User: How can a small protein grip a site that mixes backbone groups needing hydrogen bonds with greasy patches and acidic side chains? The target is a C-type lectin domain-containing protein from ray-finned fish, and the binder has 64 residues.

Target: YRESPCPDGYIAWYLNCYKLVEELATWNDAQDACKKQGGNLASIDMSYDQAFVAGVVLQGKADAWIGLRRMVDGSYSWSDGWPVFFTQWGPGEPTNHRQEGCVSMHASKWFHGTWNDTKSGVHQEPELHRKSPHLDRPYQRPKL

Starting binder: MSDSDRDRLDENGKPVKPQIVKVRRKNLSDDEVDEILERYYEDFKKEHKDPLGKKEFFRRKRRR

This is the structural model for those sequences.
């Protein structure tokens, strides 16, 4: 009996195992959960790692946290300590109005997986909160 | 078509999302790791001017 290269539900890719965990969490809670599994939120090292993660792991299912975050000094860092060399920012990203930003990989039907910084810091403006605290809509689609 | 533009929030108004987890494979020998790192390093030099040097690249990659 040989040990599997990765735990159940993970996909092997070069030195690592990757999984999309669909349970929703804040960036901090997600990183803490990853550490309990002996890992981190995923860093993206090379262009082909981006293609693998976006196309094979994420598959356009939802926007998902990756391990990049904005530090107090305004720079971005991978939570696992890898230096930031490769980036795949979406158009107009990152925005420059935040003290802190947590980065997600965008779920596009084109599987581009471009990166967006998401509001999560203490200094967020109301317009960052403009995704409106879920306007009180008891969702029924009116059909007229 | 899904409404994927809308962020979900927790009870404190903080965004919540799925997550991509990365853990190190445990069944690789040192030689297998070195072969993968040689390949990564050659590709790294193509994507970037070699800002780390080979020794430092291997050292940082092994720490993860």
């Amino acid at each position: 009996y040989r040990e599997s290269p990765c735990p159940d539900g993970y996909i092997a890719w070069y030195l690592n195992c990757y999984k999309l965990v669909e349970e929703l969490a804040t960036w901090n809670d997600a990183q803490d959960a990853c550490k309990k599994q002996g890992g981190n939120l995923a860093s993206i090292d090379m262009s082909y790692d981006q293609a693998f993660v976006a196309g094979v792991v994420l598959q356009g299912k939802a926007d998902a946290w990756i391990g990049l975050r904005r530090m107090v000094d305004g720079s971005y860092s991978w939570s696992d300590g890898w230096p930031v060399f490769f980036t795949q920012w979406g158009p107009g990203e990152p925005t420059n109005h935040r003290q802190e930003g947590c980065v997600s990989m965008h779920a596009s039907k084109w599987f581009h997986g471009t990166w967006n910084d998401t509001k999560s810091g203490v200094h967020q403006e109301p317009e960052l909160h403009r995704k409106s605290p879920h306007l009180d809509r008891p969702y029924q689609r009116p059909k007229l | 078509m899904s409404d994927s533009d809308r962020d979900r929030l927790d009870e404190n108004g903080k965004p919540v999302k799925p997550q991509i987890v990365k853990v190190r494979r445990k069944n690789l020998s040192d030689d297998e790791v070195d072969e993968i790192l040689e390949r990564y390093y050659e590709d790294f030099k193509k994507e970037h001017k070699d800002p780390l040097g080979k020794k430092e690249f291997f050292r940082r990659k092994r720490r993860r």

Reply: The starting model pairs a binder strand with the target's backbone and lays two helices against nearby side chains. Every structure and binding verdict here comes from computation rather than experiment. Each variant is built on the best design so far, called the reference, and compared with it.

User: Binder K22 hydrogen-bonds to target S43 and forms a salt bridge with D45, while binder Y40 hydrogen-bonds to target D49. Do K22E and Y40W undermine what the reference does well?

Reply: Yes, predicted binding falls sharply, and no reliable pose emerges. Glutamate may repel target D45, and tryptophan lacks tyrosine's hydroxyl, so either edit could be responsible.

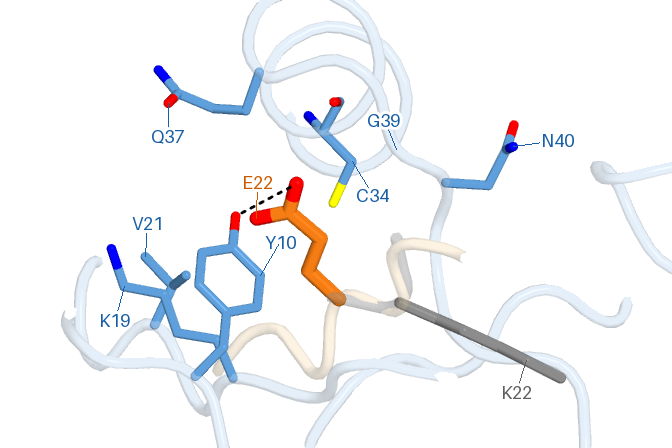
K22E is shown near target K19 and N40, with the old side chain gray, the new one orange and target residues blue. Dashes in these pictures mark polar contacts in a single prediction; a bond that most other predictions lack is treated as absent in the text.

User: Binder L37 touches target L15, and binder F57 rests on target W82. Which way does affinity move with L37A and F57L?

Reply: It is predicted to stay put, so the reference stands. Alanine only grazes target L15, but leucine still reaches W82, suggesting that this contact needs no aromatic ring.

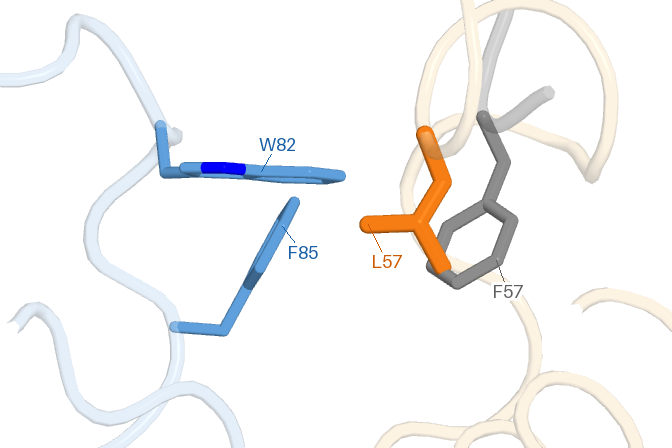
F57L is shown with target W82 and F85.

User: Next to K22 and its polar contacts, binder V23 pairs with the backbone of target C17. Do K22L and V23P improve binding?

Reply: No, modelled binding is far worse. Leucine loses the bonds to target S43 and D45, and proline, having no amide hydrogen, loses the bond to C17. Both losses probably matter.

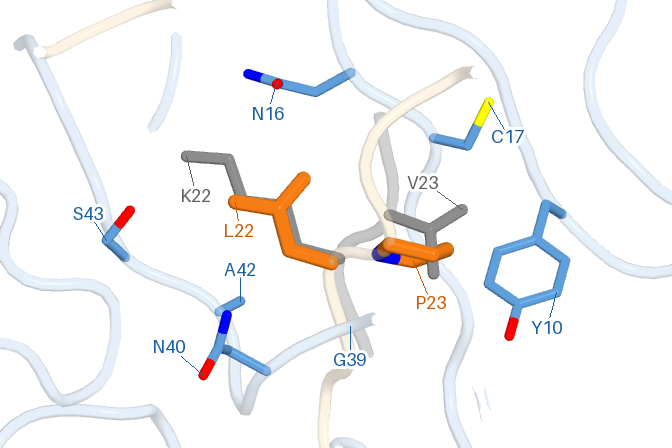
K22L and V23P are shown with target C17, N40 and S43.

User: Binder I20 nestles among target A42, V53 and A64, and binder V21 meets target Y10, V21 and C34. Do I20D and V21H undermine that fit?

Reply: Yes, severely in the prediction, which finds no dependable pose. Burying charged or polar groups among these largely nonpolar neighbours is probably costly.

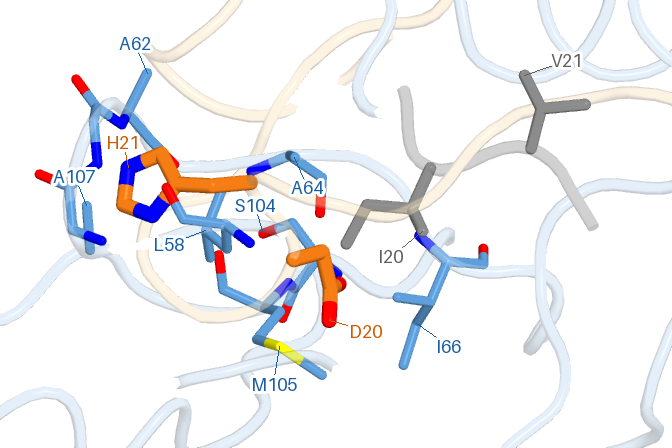
I20D and V21H are laid onto the reference pose near target A62, A64 and I66.

User: Binder R60 touches target W82 and P83, and binder R64 touches target D80. Where do R60Q and R64S take affinity?

Reply: Nowhere much, as computed, and neither is kept. Glutamine retains both contacts, while serine only brushes target D80. Neither positive charge seems essential.

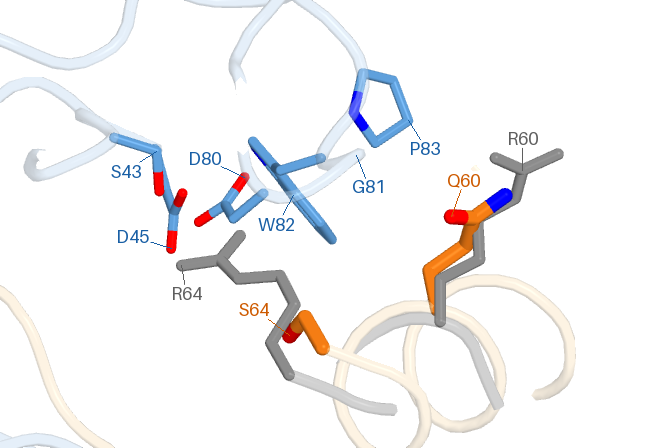
R60Q and R64S are shown with target D80, W82 and P83.

User: Do F57A and R64E, at the binder's contacts with target W82 and D80, improve binding?

Reply: No, predicted binding worsens. Neither new residue keeps a stable contact. Alanine is probably too short to reach target W82, and glutamate may be repelled by D80.

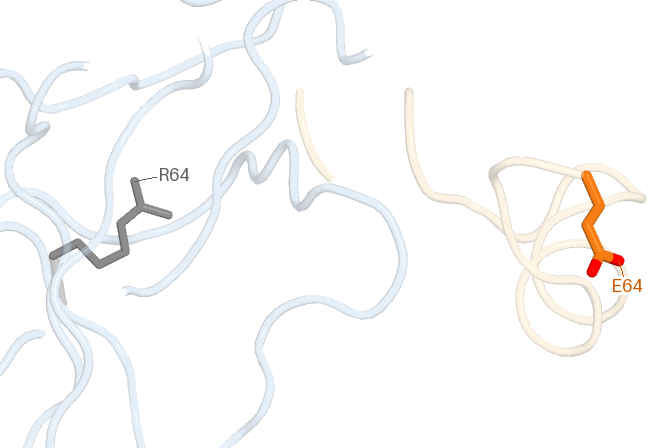
R64E is shown with the old binder laid onto the new pose.

User: Binder I20 sits against target V53, whereas binder N27 only skims target E3 and S4. Do I20Q and N27W undermine the reference?

Reply: Yes, the predicted loss is large, with no trustworthy pose. Even an uncharged polar group may suit isoleucine's niche poorly, though tryptophan could contribute.

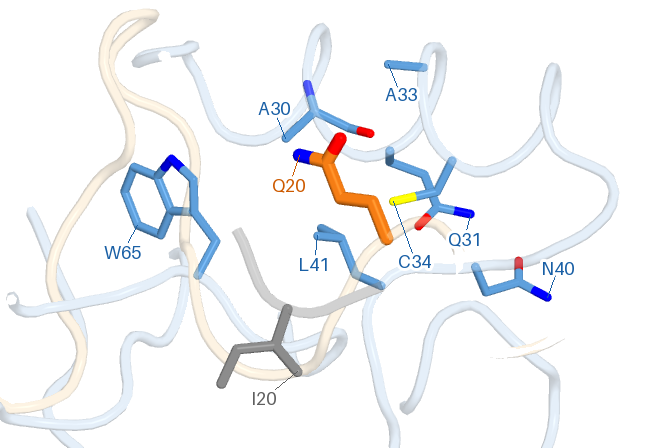
I20Q is laid onto the reference pose near target L41 and W65.

User: Binder I20 also makes backbone bonds with target A42 and W65, as binder R25 does with target L15. Which direction does affinity take with I20T and R25P?

Reply: Steeply downward in the model, leaving the pose uncertain. Threonine offers less nonpolar surface and proline cannot donate a backbone hydrogen bond, so either might loosen the strand.

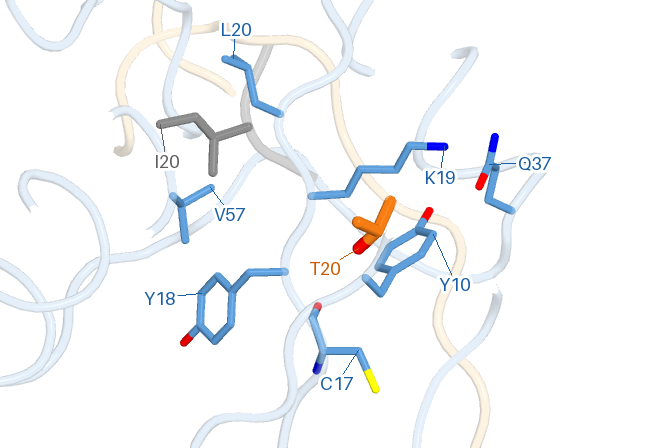
I20T is laid onto the reference pose near target Y18, K19 and L20.

User: Binder K22 pairs with target D45, and binder F44 lies against target M46 and F85. Do K22E and F44E improve binding?

Reply: No, computed binding is far worse, and the binder cannot be placed reliably. One new acid near a target acid and another in a greasy patch are plausible causes.

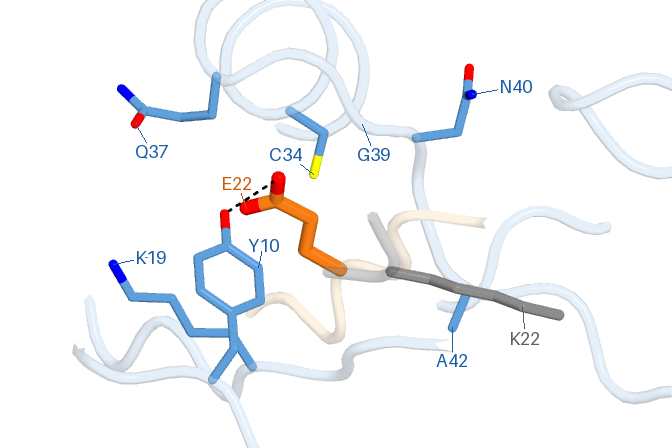
K22E is shown with target K19, N40 and A42.

User: Binder Y40 contacts target Y14, Y48 and D49, while binder F44 covers target M46 and F85. Do Y40F and F44I undermine this helix's grip?

Reply: Yes, predicted binding weakens. Phenylalanine touches target Y14 and M46 but loses the D49 hydrogen bond, and isoleucine misses F85. The missing hydroxyl and shorter reach may both count.

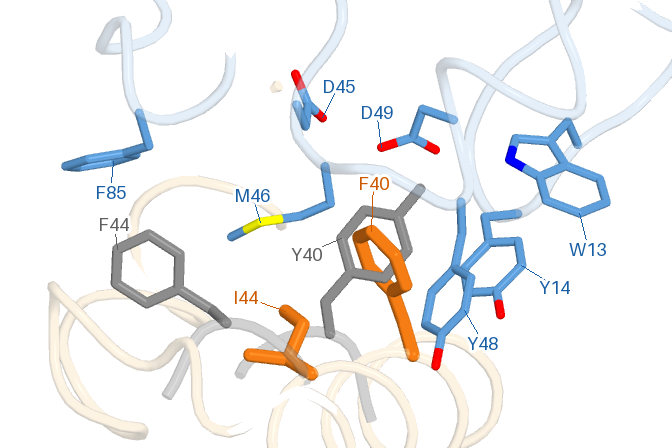
Y40F and F44I are shown with target Y14, M46, D49 and F85.

User: Binder L9 has no lasting contact, and binder K17 touches target D63, W65, S104 and T118. Which way does affinity move with L9R and K17R?

Reply: Upward, by prediction, and this variant becomes the reference. Binder R17 keeps the backbone bond to target A25, and binder R9 grazes target K119. Target D63 gains a salt bridge with binder R6 and no longer sits close to binder D7. Better charge matching may explain the gain.

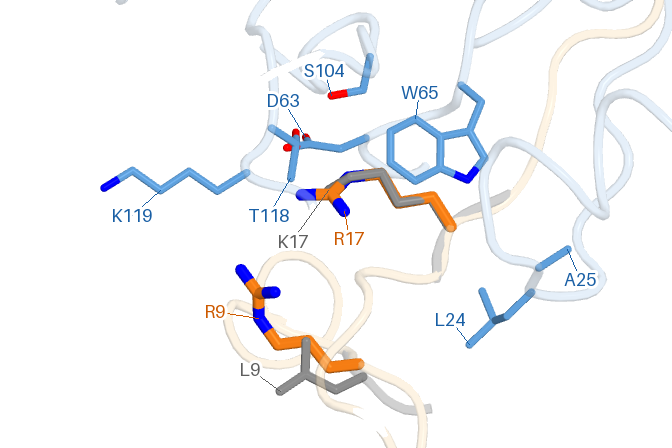
K17R and L9R are shown with target D63, W65 and K119.

User: Binder V21 fits against target Y10 and C34, and binder F57 against target W82. Do V21L and F57L improve binding?

Reply: No, it is predicted to be far worse. Binder L21 adds target K19, Q37 and G39, but binder V23 loses packing against target C17 and G39. Binder L57 moves to target F85. Since F57L is tolerated alongside L37A, crowding at position 21 seems the likelier cause.

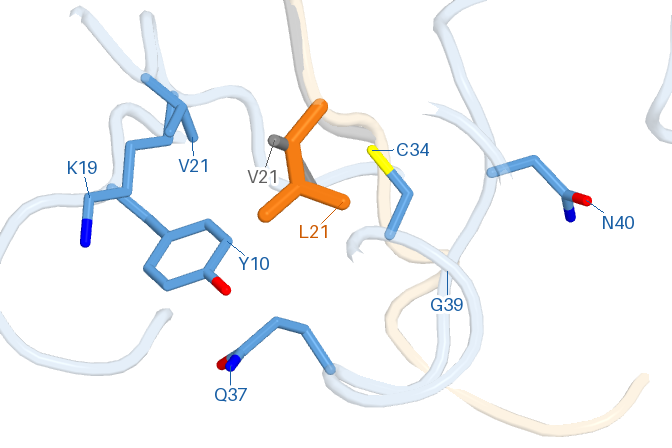
V21L is shown with target Y10, C34, Q37 and G39.

User: In this reference, binder K22 still bonds to target S43, and binder F57 still meets target W82. Do K22Q and F57Q undermine binding?

Reply: Yes, modelled binding declines. Binder Q22 hydrogen-bonds to target S43 and Y18, but binder Q57 has no stable partner. Losing either the charge or the W82 contact could explain it.

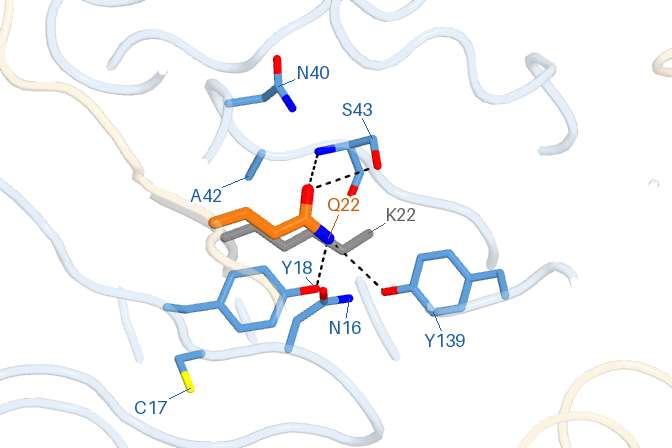
K22Q is shown with target Y18 and S43.

User: Binder Q19 touches target V21, A30 and L41, and binder R25 bonds to the backbone of target Y14. Where does affinity go with Q19E and R25L?

Reply: Far downward, as predicted. Both keep their backbone pairing, but hydrogen bonds to target E23 and Y14 disappear. Glutamate's charge probably also sits badly in its nonpolar surroundings.

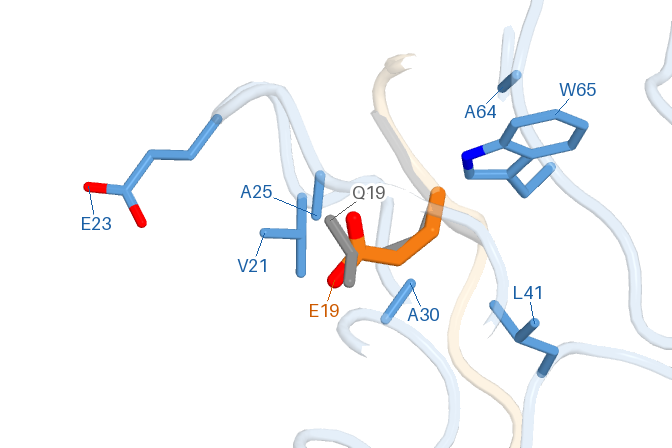
Q19E is shown with target V21, A30 and L41.

User: Binder V16 lies along target L24, A25 and T26, and binder R24 touches target L15. Do V16I and R24Q improve binding?

Reply: Yes, in the prediction, and both join the reference. Their partners are unchanged, while binder R39 and D43 gain contacts with target Y14. Isoleucine may cover its patch more fully, but the contacts give no clear explanation.

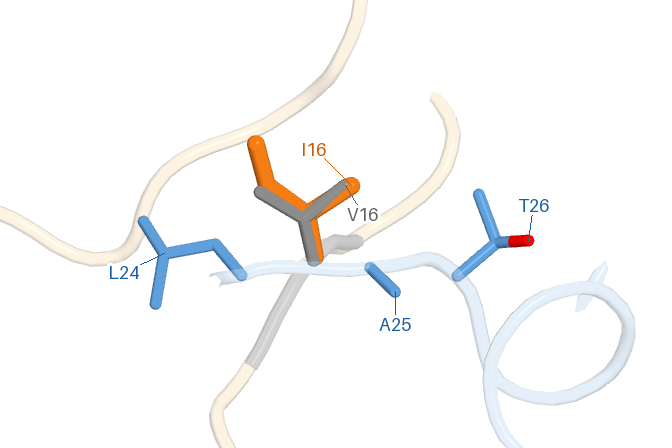
V16I is shown with target L24, A25 and T26.

User: Binder N27 has no regular partner, and binder P51 touches target F85. Do N27G and P51R undermine the reference?

Reply: Yes, expected binding drops. Arginine still touches target F85, and glycine makes no lasting contact. Both edits could make their loops floppier, though the contacts cannot establish that.

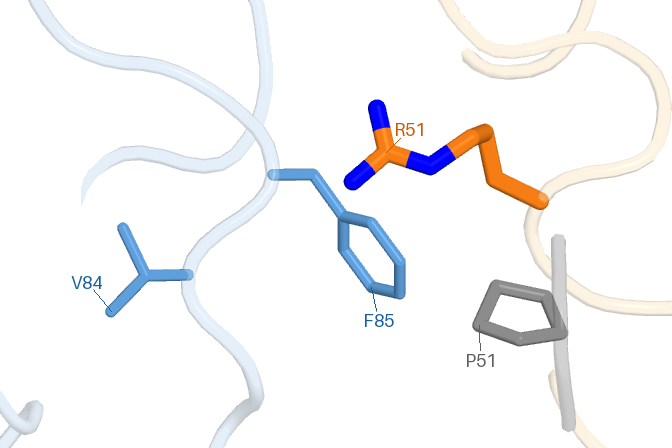
P51R is shown with target V84 and F85.

User: Binder M1 has no settled contact, while binder K22 bonds to target S43. Which direction does affinity move with M1L and K22R?

Reply: Sharply downward in the model, and the pose shifts. Leucine reaches target L24 and A62, while arginine trades the S43 bonds for a salt bridge with target D80. Positive charge alone seems insufficient at position 22, although M1L may share the blame.

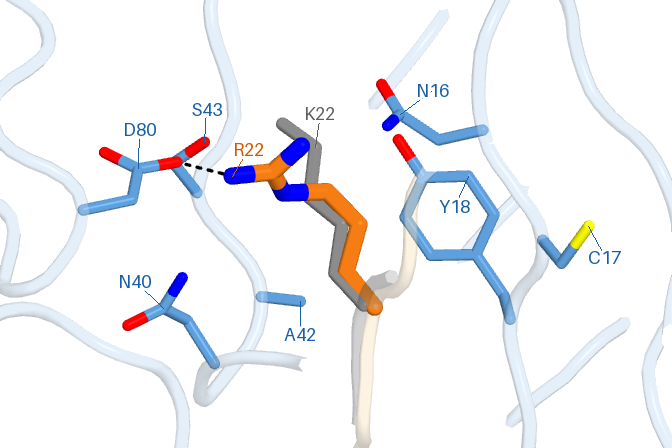
K22R is shown with target S43 and D80.

User: Binder Q19 touches target V21, A30, L41 and W65, and binder H48 bonds to the backbone of target D45 and F85. Do Q19F and H48F improve binding?

Reply: No, the prediction is roughly neutral, so neither is kept. Binder F19 adds target A25, A33 and C34, while binder F48 gains target M46 but loses both hydrogen bonds. Extra packing may simply offset the lost bonds.

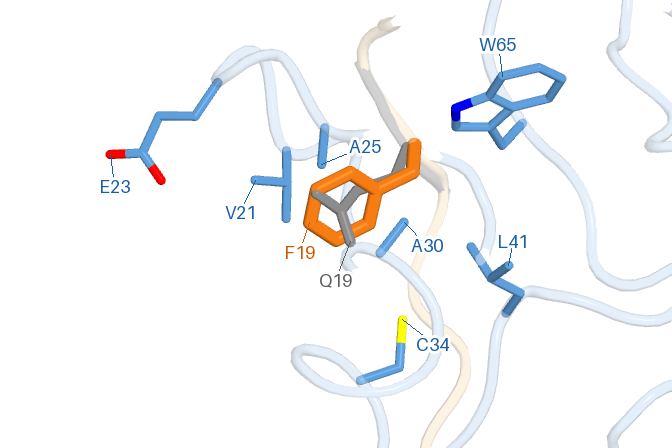
Q19F is shown with target A25, A30, C34 and W65.

User: Which design is best overall?

Reply: The one carrying L9R, V16I, K17R and R24Q. Its predicted binding is far better than the starting binder's, with a confidently modelled interface.

Final binder: MSDSDRDRRDENGKPIRPQIVKVQRKNLSDDEVDEILERYYEDFKKEHKDPLGKKEFFRRKRRR

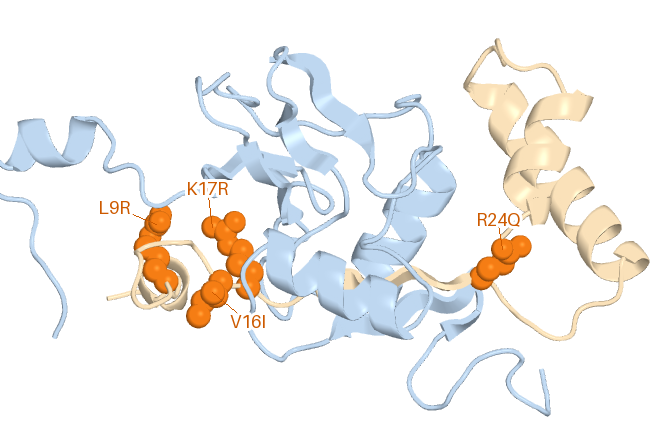
The final complex shows the target in pale blue, the binder in pale orange and the changed side chains as orange spheres.

User: What does this target want from a binder?

Reply: The predictions favor preserving backbone pairing across binder positions 17 to 25. Along that stretch they favor nonpolar isoleucine at 20, compact valine at 21, and lysine at 22 reaching target S43. Position 19 appears to accept glutamine or phenylalanine.

Around the strand, they favor I16 together with Q24, and R9 together with R17, which sits by target D63. On the helices, they favor tyrosine at 40 for target D49, an aromatic ring at 44 for target M46 and F85, and a sizeable hydrophobic residue at 57 for target W82. Binder positions 37, 60 and 64 look more forgiving.

They disfavor acids at 19, 20, 22 and 44, polar residues at 20, extra bulk at 21, arginine at 22, and proline at 23 or 25. Because the edits come in pairs, each single-position preference remains an inference.